# Side-chain replacements in a minibinder against an MPN domain

The surface covered by the binder is formed by several strands of the target and both ends of its chain, and mixes aromatic and aliphatic side chains with charged ones. The target is an MPN domain-containing protein from unclassified Candidatus Micrarchaeota, possibly a single domain of it. All structures and binding effects described here are computed, not measured.

Target sequence: MYSAYFFQAALEEARRHFLAAAEKGVEAIGLFAGRVYSFQGRDYLVAEEYVTEENDSSALHTRFAREAFKGLAKKYSGKPFVVWAHSHPNYGCFMSSQDLAAHNSFFNEPYHLALVVDPVRGEEKLFKVEGEEFYPVPYAVVKKK

Starting binder, 76 residues: MKVLSATKNDDGTLDLKVIDDDGNELDITAELMEPDPPDDEDDPDDPYDLYPAENEDGDFLVFLYKDGSVEVQELN

Predicted complex (target, then binder):
């Protein structure tokens, strides 16, 4: 069992976004919209669509600007955001204290997970956050058009 | 994968017979994951029910669409 199932197109879109931002020397951020399922008392996510501010990777560079994040939330309707994702170009996949604070402030449903991508090193991890702690969880890619 | 048959059992499981990309015939029994929260009538559609399966042949995820069609994905 995997904690999340990413539609291939959505995950590839996020990866392309983060790589393009790294080529410009900036970090990037986005959200996955999808669905939440329960099985044997645990939550499982399907990440169907990648959502980000079009042409505004640098605006998301401030990382925790409330207006930018609210802009992303307003652009999307109809499905919950299930995963937030951001990039760590050439410094590895982990969650900083600022990342944990953002998660606990803005992604505080029990099912929320955080994807960290290092597009320079070619590394990617999905994290569960529990207060000040984080740990990697398994995920799979679903071949959907 | 190509789905040859799909049968929904009384206990909420789904039995499938499929042909994988190598031409092997596989039997899969999958269990329903419940939406959380439950599906909402105010949302225009829930396009699929989700049925994961794990067995000696691999890990699988089954999508059962509202029109009755079935898609099976092998997870690697």
């Amino acid at each position: 069992m995997y904690s999340a199932y990413f539609f291939q197109a959505a995950l590839e879109e996020a990866r392309r976004h983060f790589l393009a931002a790294a080529e410009k020397g900036v970090e990037a951020i986005g959200l996955f919209a999808g669905r939440v399922y329960s099985f044997q008392g645990r939550d499982y996510l399907v990440a169907e669509e990648y959502v980000t501010e079009e042409n505004d990777s640098s605006a998301l560079h401030t990382r925790f600007a409330r207006e930018a994040f609210k802009g992303l939330a307003k652009k999307y309707s109809g499905k919950p955001f299930v995963v937030w994702a951001h990039s760590h170009p050439n410094y590895g996949c982990f969650m900083s204290s600022q990342d944990l604070a953002a998660h606990n402030s803005f992604f505080n449903e029990p099912y929320h997970l955080a994807l960290v991508v290092d597009p320079v090193r070619g590394e990617e991890k999905l994290f569960k956050v529990e207060g000040e702690e984080f740990y990697p969880v398994p995920y799979a890619v679903v071949k959907k058009k | 994968m190509k789905v040859l048959s799909a049968t929904k059992n009384d206990d909420g499981t789904l039995d499938l017979k499929v042909i994988d990309d190598d031409g092997n015939e596989l039997d899969i029994t999958a269990e329903l994951m419940e939406p959380d929260p439950p599906d909402d009538e105010d949302d225009p559609d829930d396009p699929y029910d989700l049925y994961p399966a794990e067995n000696e042949d691999g890990d699988f995820l089954v999508f059962l669409y509202k029109d009755g069609s079935v898609e099976v994905q092998e997870l690697n």

Every replacement is in the binder. Each variant is made from and compared with the reference, the best design up to that point.

## 1. p.Tyr48Trp and p.Tyr65Leu

Tyr48 lies against target Phe7, Arg35 and Tyr37 and hydrogen-bonds to target Glu48, while Tyr65 hydrogen-bonds to target Lys144. The variant is predicted to bind more weakly and is discarded. The binder shifts, Trp48 loses target Tyr37, and both hydrogen bonds disappear, suggesting that the tyrosine hydroxyls are useful.

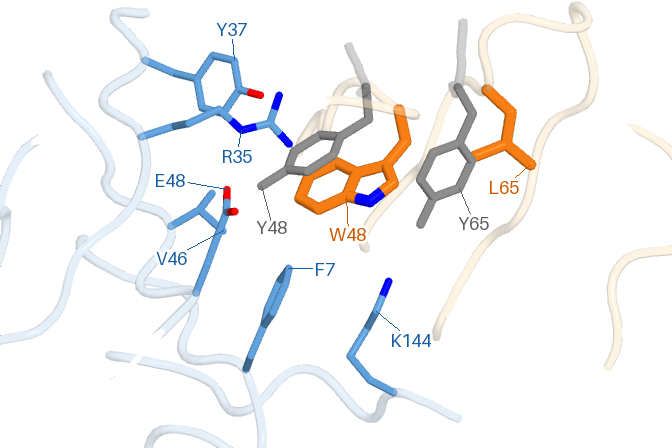
p.Tyr48Trp and p.Tyr65Leu (old side chains gray, new orange) with target Phe7, Arg35, Tyr37, Glu48 and Lys144 (blue). The close-ups each come from a single predicted structure, whose polar contacts are dashed; the text goes by what most predictions agree on, which may be fewer bonds.

## 2. p.Pro47Ala and p.Asp59Glu

Pro47, in a loop, rests on target Arg35, and Asp59, in strand 5, hydrogen-bonds to target Tyr2. The pair is predicted to be harmless, without improving on the reference, which stays. Ala47 only grazes the arginine, while Glu59 preserves the hydrogen bond, as suits a longer acid.

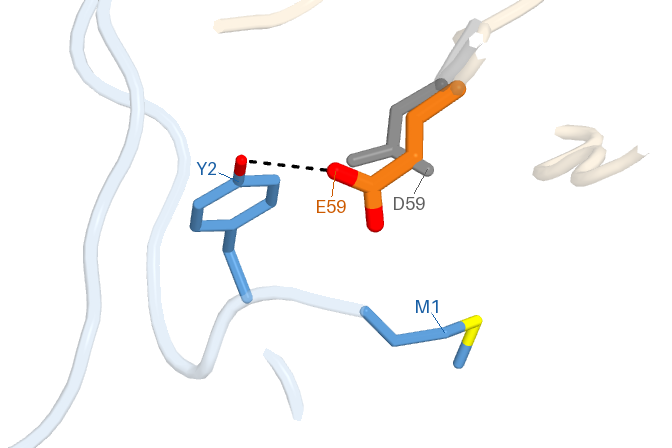
p.Asp59Glu beside target Met1 and Tyr2.

## 3. p.Leu32Arg, p.Glu34Gln, p.Pro44Asp and p.Asp59Phe

Leu32 brushes target Phe39, Glu34 pairs backbones with target Ser38, Pro44 has no lasting contact, and Asp59 bonds to target Tyr2. This variant is predicted to bind more tightly and becomes the reference. Phe59 trades the hydrogen bond for packing against target Met1, Tyr2 and Tyr5, while the other replaced positions keep their roles. Covering this largely nonpolar patch is a plausible cause, though it is not isolated.

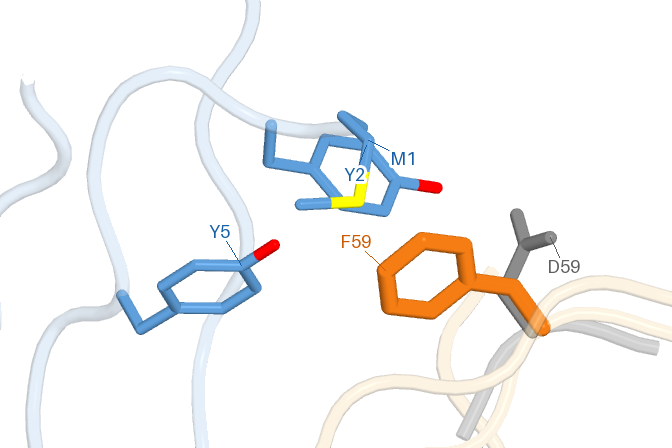
p.Asp59Phe with target Met1, Tyr2 and Tyr5.

## 4. p.Pro47Gly and p.Leu50Ile

Pro47 contacts target Arg35, and Leu50, in strand 4, meets target Tyr37. The replacements are predicted to weaken binding greatly and are dropped. No reliable complex emerges, so the cause is uncertain: glycine may loosen the loop, or isoleucine may fit the ring poorly.

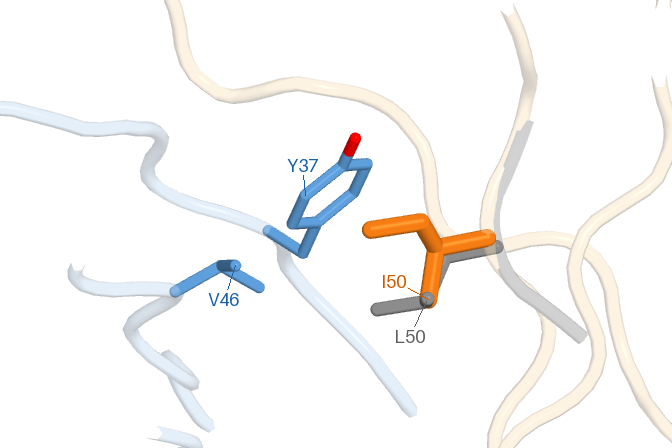
p.Leu50Ile near target Tyr37 and Val46.

## 5. p.Gln34Asn, p.Pro35Gln, p.Glu71Gln and p.Leu75Phe

Gln34 pairs with target Ser38, Pro35 lies on target Tyr37, Glu71 forms a salt bridge with target Lys144, and Leu75 touches target Tyr5 and Ala140. The set is predicted to be harmful and is not kept. Gln35 and Gln71 find new hydrogen bonds, and Phe75 reaches target Tyr2. However, target Lys144 loses both the salt bridge and its bond to binder Tyr65, which may outweigh those gains.

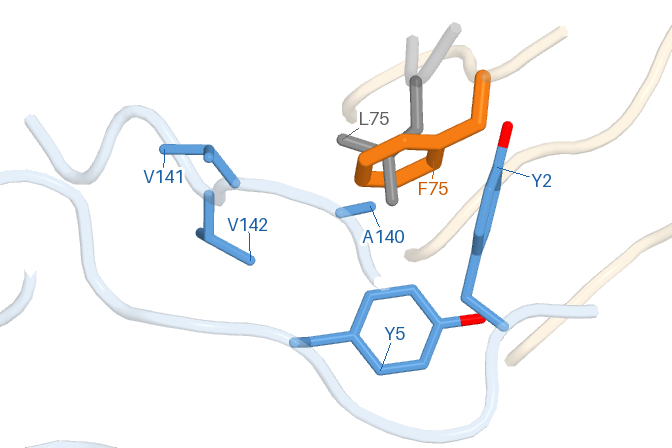
p.Leu75Phe with target Tyr2, Tyr5 and Ala140.

## 6. p.Asp45Glu, p.Phe59Pro, p.Leu61Glu and p.Glu71Lys

Asp45 makes a backbone hydrogen bond with target Arg35, Phe59 and Leu61 share target Tyr5, and Glu71 pairs with target Lys144. The variant is predicted to bind far more weakly and is rejected. Its placement is unreliable, but proline in a strand, an acid on a nonpolar patch and lysine facing lysine are all possible causes.

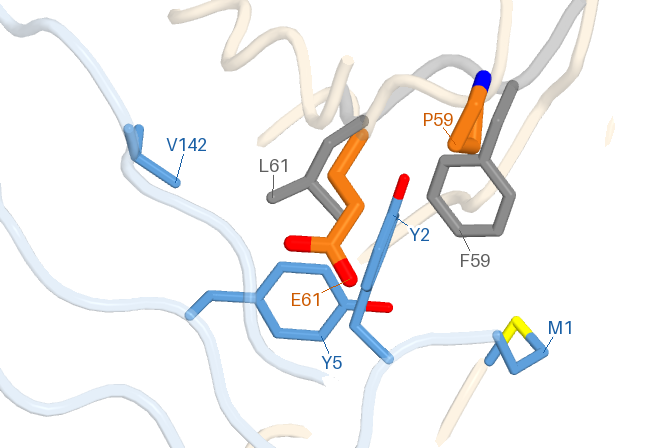
p.Phe59Pro and p.Leu61Glu, overlaid on the reference pose, near target Met1, Tyr2 and Tyr5.

## 7. p.Leu75Ile with p.Arg32Trp, p.Asp46Glu and p.Pro47Arg

Leu75 sits by target Tyr5, Arg32 skims target Phe39, and Asp46 and Pro47 meet target Arg35, the former through a salt bridge. These replacements are predicted to be very harmful, and the reference stands. With no dependable model of the complex, repulsion between binder Arg47 and target Arg35 is only a conjecture.

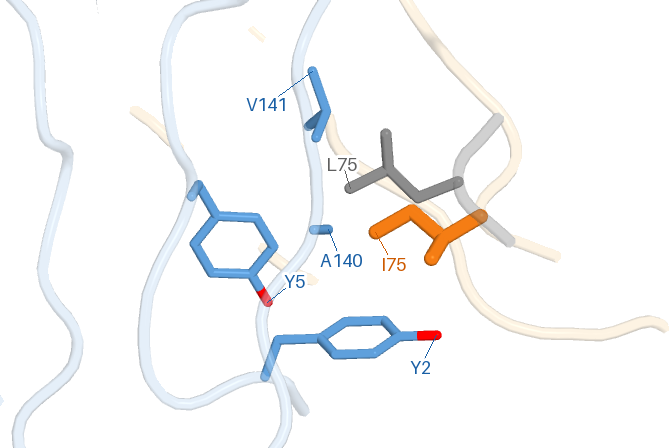
p.Leu75Ile among target Tyr2, Tyr5, Ala140 and Val141.

## 8. p.Asp39His and p.Pro52Phe

Asp39 has no stable contact, whereas Pro52, in strand 4, touches target Met1 and Phe39. The pair is predicted to strengthen binding and is carried forward. His39 stays clear of the target, Phe52 keeps the proline's partners, and binder Met33 regains target Met1. The larger ring probably fills this hydrophobic site better, although removing a charge may contribute.

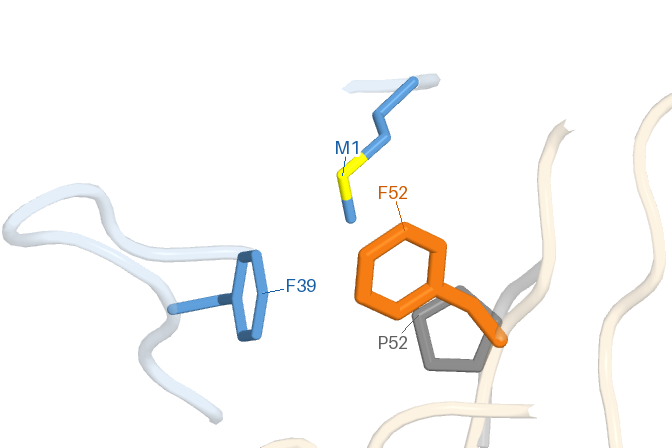
p.Pro52Phe with target Met1 and Phe39.

## 9. p.Pro35Ala and p.Asn55Thr

Pro35 rests on target Tyr37, and Asn55 makes no persistent contact. The variant is predicted to bind much more weakly and is set aside. Ala35 hardly reaches the target, Thr55 remains out of contact, and binder Phe59 loses target Met1. Proline may both cover the tyrosine and stiffen its own loop, though the threonine cannot be excluded as a cause.

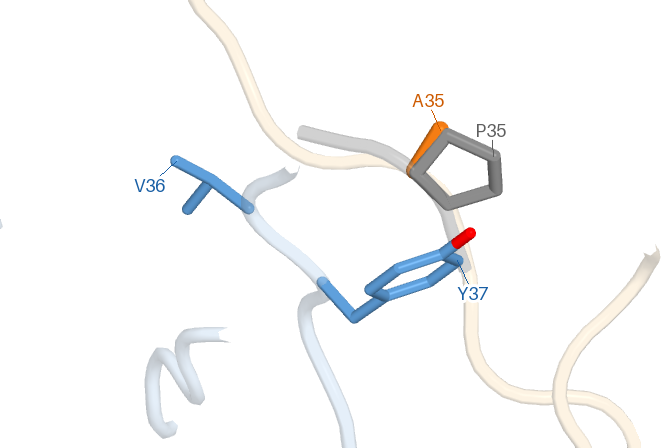
p.Pro35Ala beside target Val36 and Tyr37.

## 10. p.Glu54Ser, p.Phe59Gln and p.Phe63Val

Glu54 grazes target Met1, Phe59 covers target Met1, Tyr2 and Tyr5, and Phe63 lies against target Phe7, Val142 and Lys144. The combination is predicted to weaken binding sharply and is abandoned. Ser54 and Val63 make no steady contact, and Gln59 offers only a hydrogen bond to the backbone of target Met1. Lost aromatic packing is the likely reason.

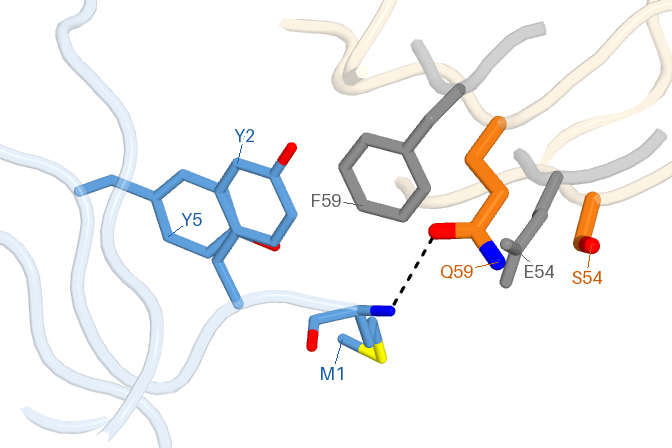
p.Phe59Gln and p.Glu54Ser near target Met1, Tyr2 and Tyr5.

## 11. p.Glu41Gly, p.Gln73Phe and p.Glu74Gln

Neither glutamate holds a contact, while Gln73, in strand 6, lies along target Val142 and Lys143 and hydrogen-bonds to the latter's backbone. The set is predicted to be helpful and gives the new reference. Gly41 and Gln74 remain uninvolved, and Phe73 gives up the hydrogen bond but extends to target Lys144. Its ring may suit the valine and the lysines' aliphatic stems, though the acidic binder also sheds charge.

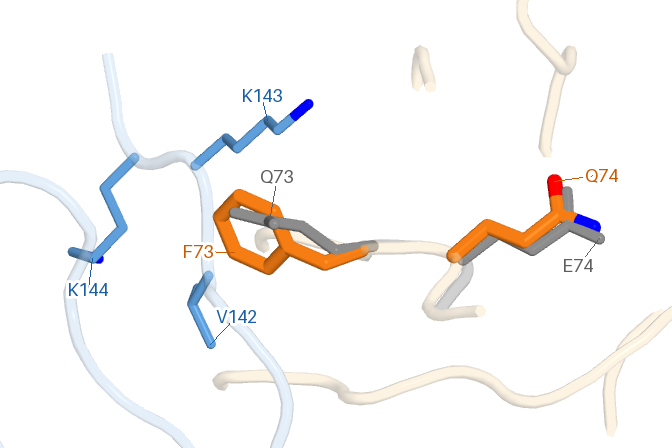
p.Gln73Phe and p.Glu74Gln with target Val142, Lys143 and Lys144.

## 12. p.Met33Leu, p.Asp36Tyr, p.Phe59Asp and p.Asn76Asp

Met33 touches target Met1 and Tyr37, and Asp36 pairs backbones with target Val36, close to the like-charged target Asp43. Phe59 covers the target's N-terminal patch, where Asn76 makes a backbone hydrogen bond with target Tyr2. The variant is predicted to bind far more weakly and is discarded. Leu33 adds target Phe39 and Tyr44, and Tyr36 reaches target Tyr111, but Asp59 and Asp76 scarcely touch the target. Uncovering the patch probably costs more than these additions return.

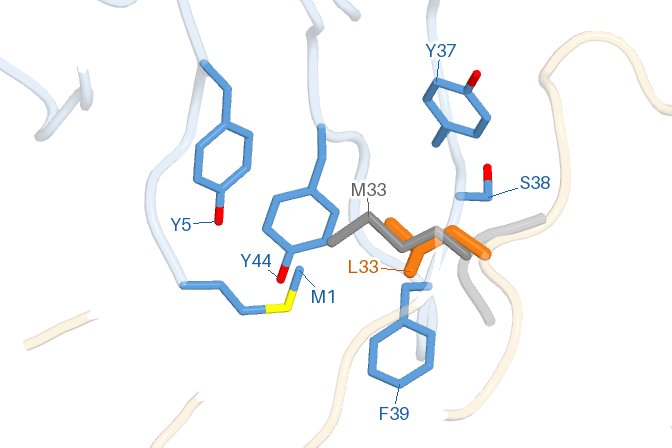
p.Met33Leu among target Met1, Tyr37, Phe39 and Tyr44.

## 13. p.Asp46Ser, p.Leu50Lys and p.Glu54Gln

Asp46 pairs with target Arg35, Leu50 meets target Tyr37, and Glu54 brushes target Met1. The changes are predicted to be severely harmful and are not retained. The complex cannot be modelled with confidence, but serine cannot form the salt bridge, and lysine would bring charge to a hydrophobic contact.

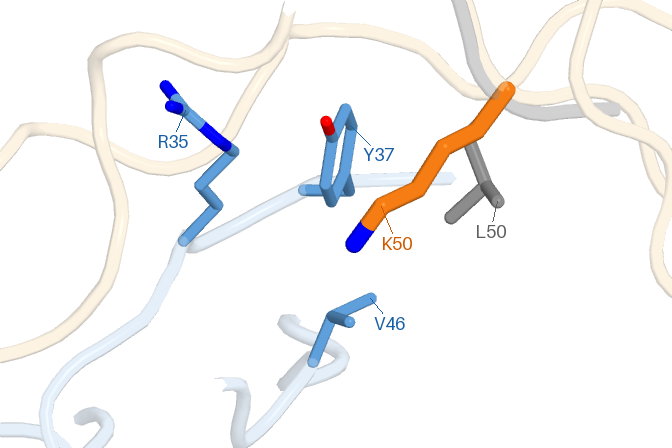
p.Leu50Lys, overlaid on the reference pose, near target Arg35, Tyr37 and Val46.

## 14. p.Glu31Arg, p.Asp46Glu, p.Leu50Ala and p.Phe59Val

Glu31 lies on target Phe39, Asp46 on target Arg35, Leu50 on target Tyr37, and Phe59 on the N-terminal patch. The set is predicted to weaken binding greatly, so the reference stays. No trustworthy arrangement is found, although smaller side chains at 50 and 59 could leave target rings uncovered.

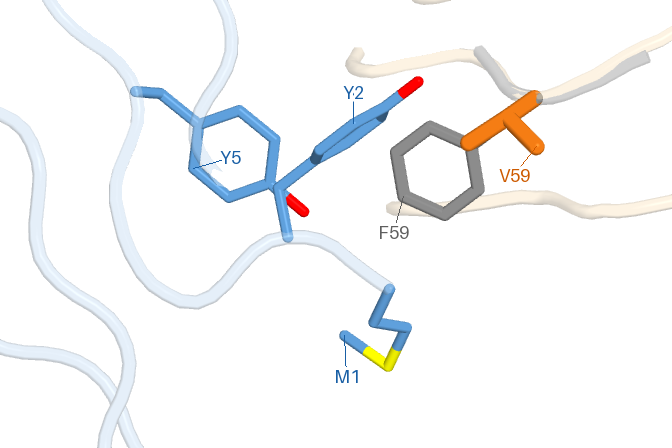
p.Phe59Val with target Met1, Tyr2 and Tyr5.

## 15. p.Leu50Val, p.Phe52Ile, p.Phe59Ile and p.Phe73Glu

Leu50 contacts target Tyr37, Phe52 and Phe59 flank target Met1, and Phe73 spans target Val142 to Lys144. The variant is predicted to bind much more weakly and is dropped. Val50 and Ile52 keep their partners, but Ile59 retains only target Tyr2, and Glu73 only target Val142. The acid forms no salt bridge with the nearby lysines, suggesting that broad packing matters more here than charge.

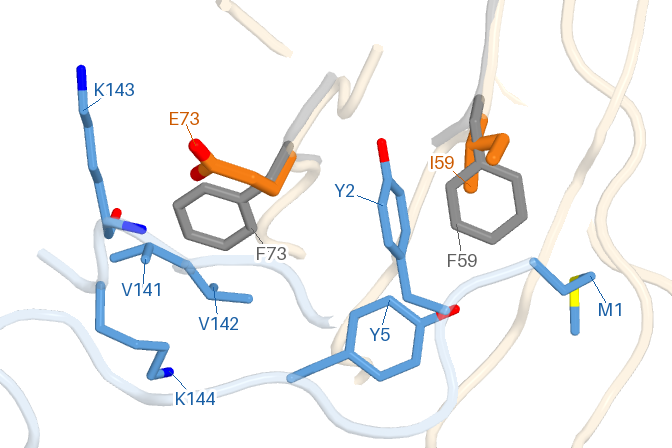
p.Phe73Glu and p.Phe59Ile with target Met1, Tyr2, Tyr5 and Val142 to Lys144.

## 16. p.Gln34Asn, p.Leu50Glu, p.Phe52Leu and p.Phe73Leu

Gln34 pairs with target Ser38, Leu50 meets target Tyr37, Phe52 touches target Met1 and Phe39, and Phe73 covers the target's C-terminus. The replacements are predicted to be very harmful and are rejected. The binder's position is uncertain, so the cause could be the acid at 50, the missing rings, or both.

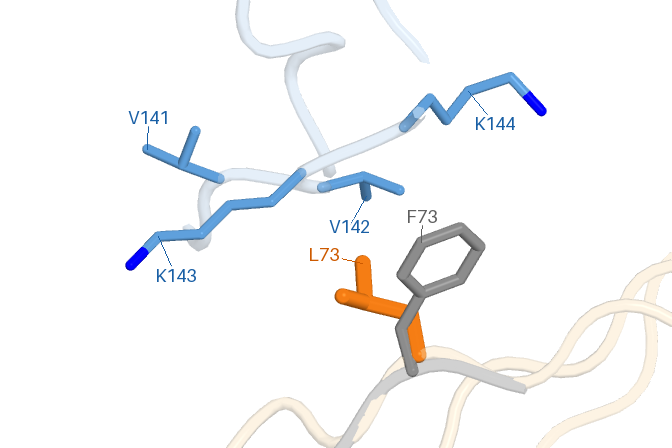
p.Phe73Leu, overlaid on the reference pose, beside target Val141 to Lys144.

## What the predictions favor

The best design is variant 11, which also carries the replacements of variants 3 and 8. Its interface is modelled with confidence, and it is predicted to bind far more tightly than the starting binder.

Final sequence: MKVLSATKNDDGTLDLKVIDDDGNELDITAERMQPDPPHDGDDDDDPYDLYFAENEDGFFLVFLYKDGSVEVFQLN

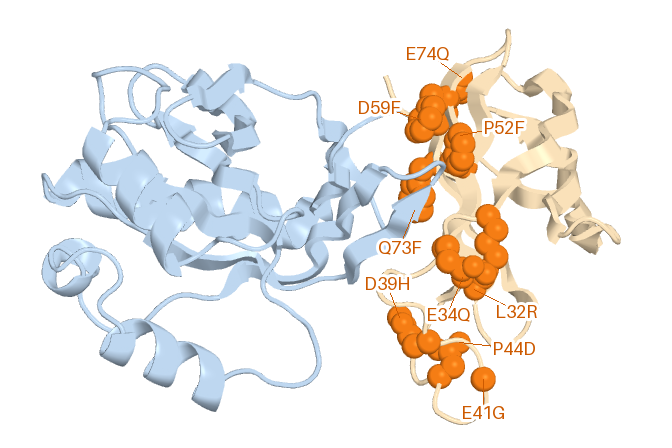
The final complex, with the target pale blue, the binder pale orange and side chains differing from the start as orange spheres.

The predictions favor phenylalanine at binder position 52, against target Met1 and Phe39; at 59, against target Met1, Tyr2 and Tyr5; and at 73, against target Val142 to Lys144. Since every variant combines replacements, individual contributions remain inferences.

They also favor keeping binder Pro35 and Leu50 on target Tyr37, Leu61 and Leu75 on target Tyr5, and Phe63 on target Phe7 and Val142. The polar anchors are binder Asp46 with target Arg35, binder Tyr48 with target Glu48, and binder Tyr65 and Glu71 with target Lys144, supported by backbone pairing of binder positions 34 and 36 with target Ser38 and Val36.

The changes to avoid, according to these predictions, are shrinking the aromatic side chains, putting charge on hydrophobic contacts, disturbing the salt bridges and replacing Leu50, for which no substitute appears in a favorable variant.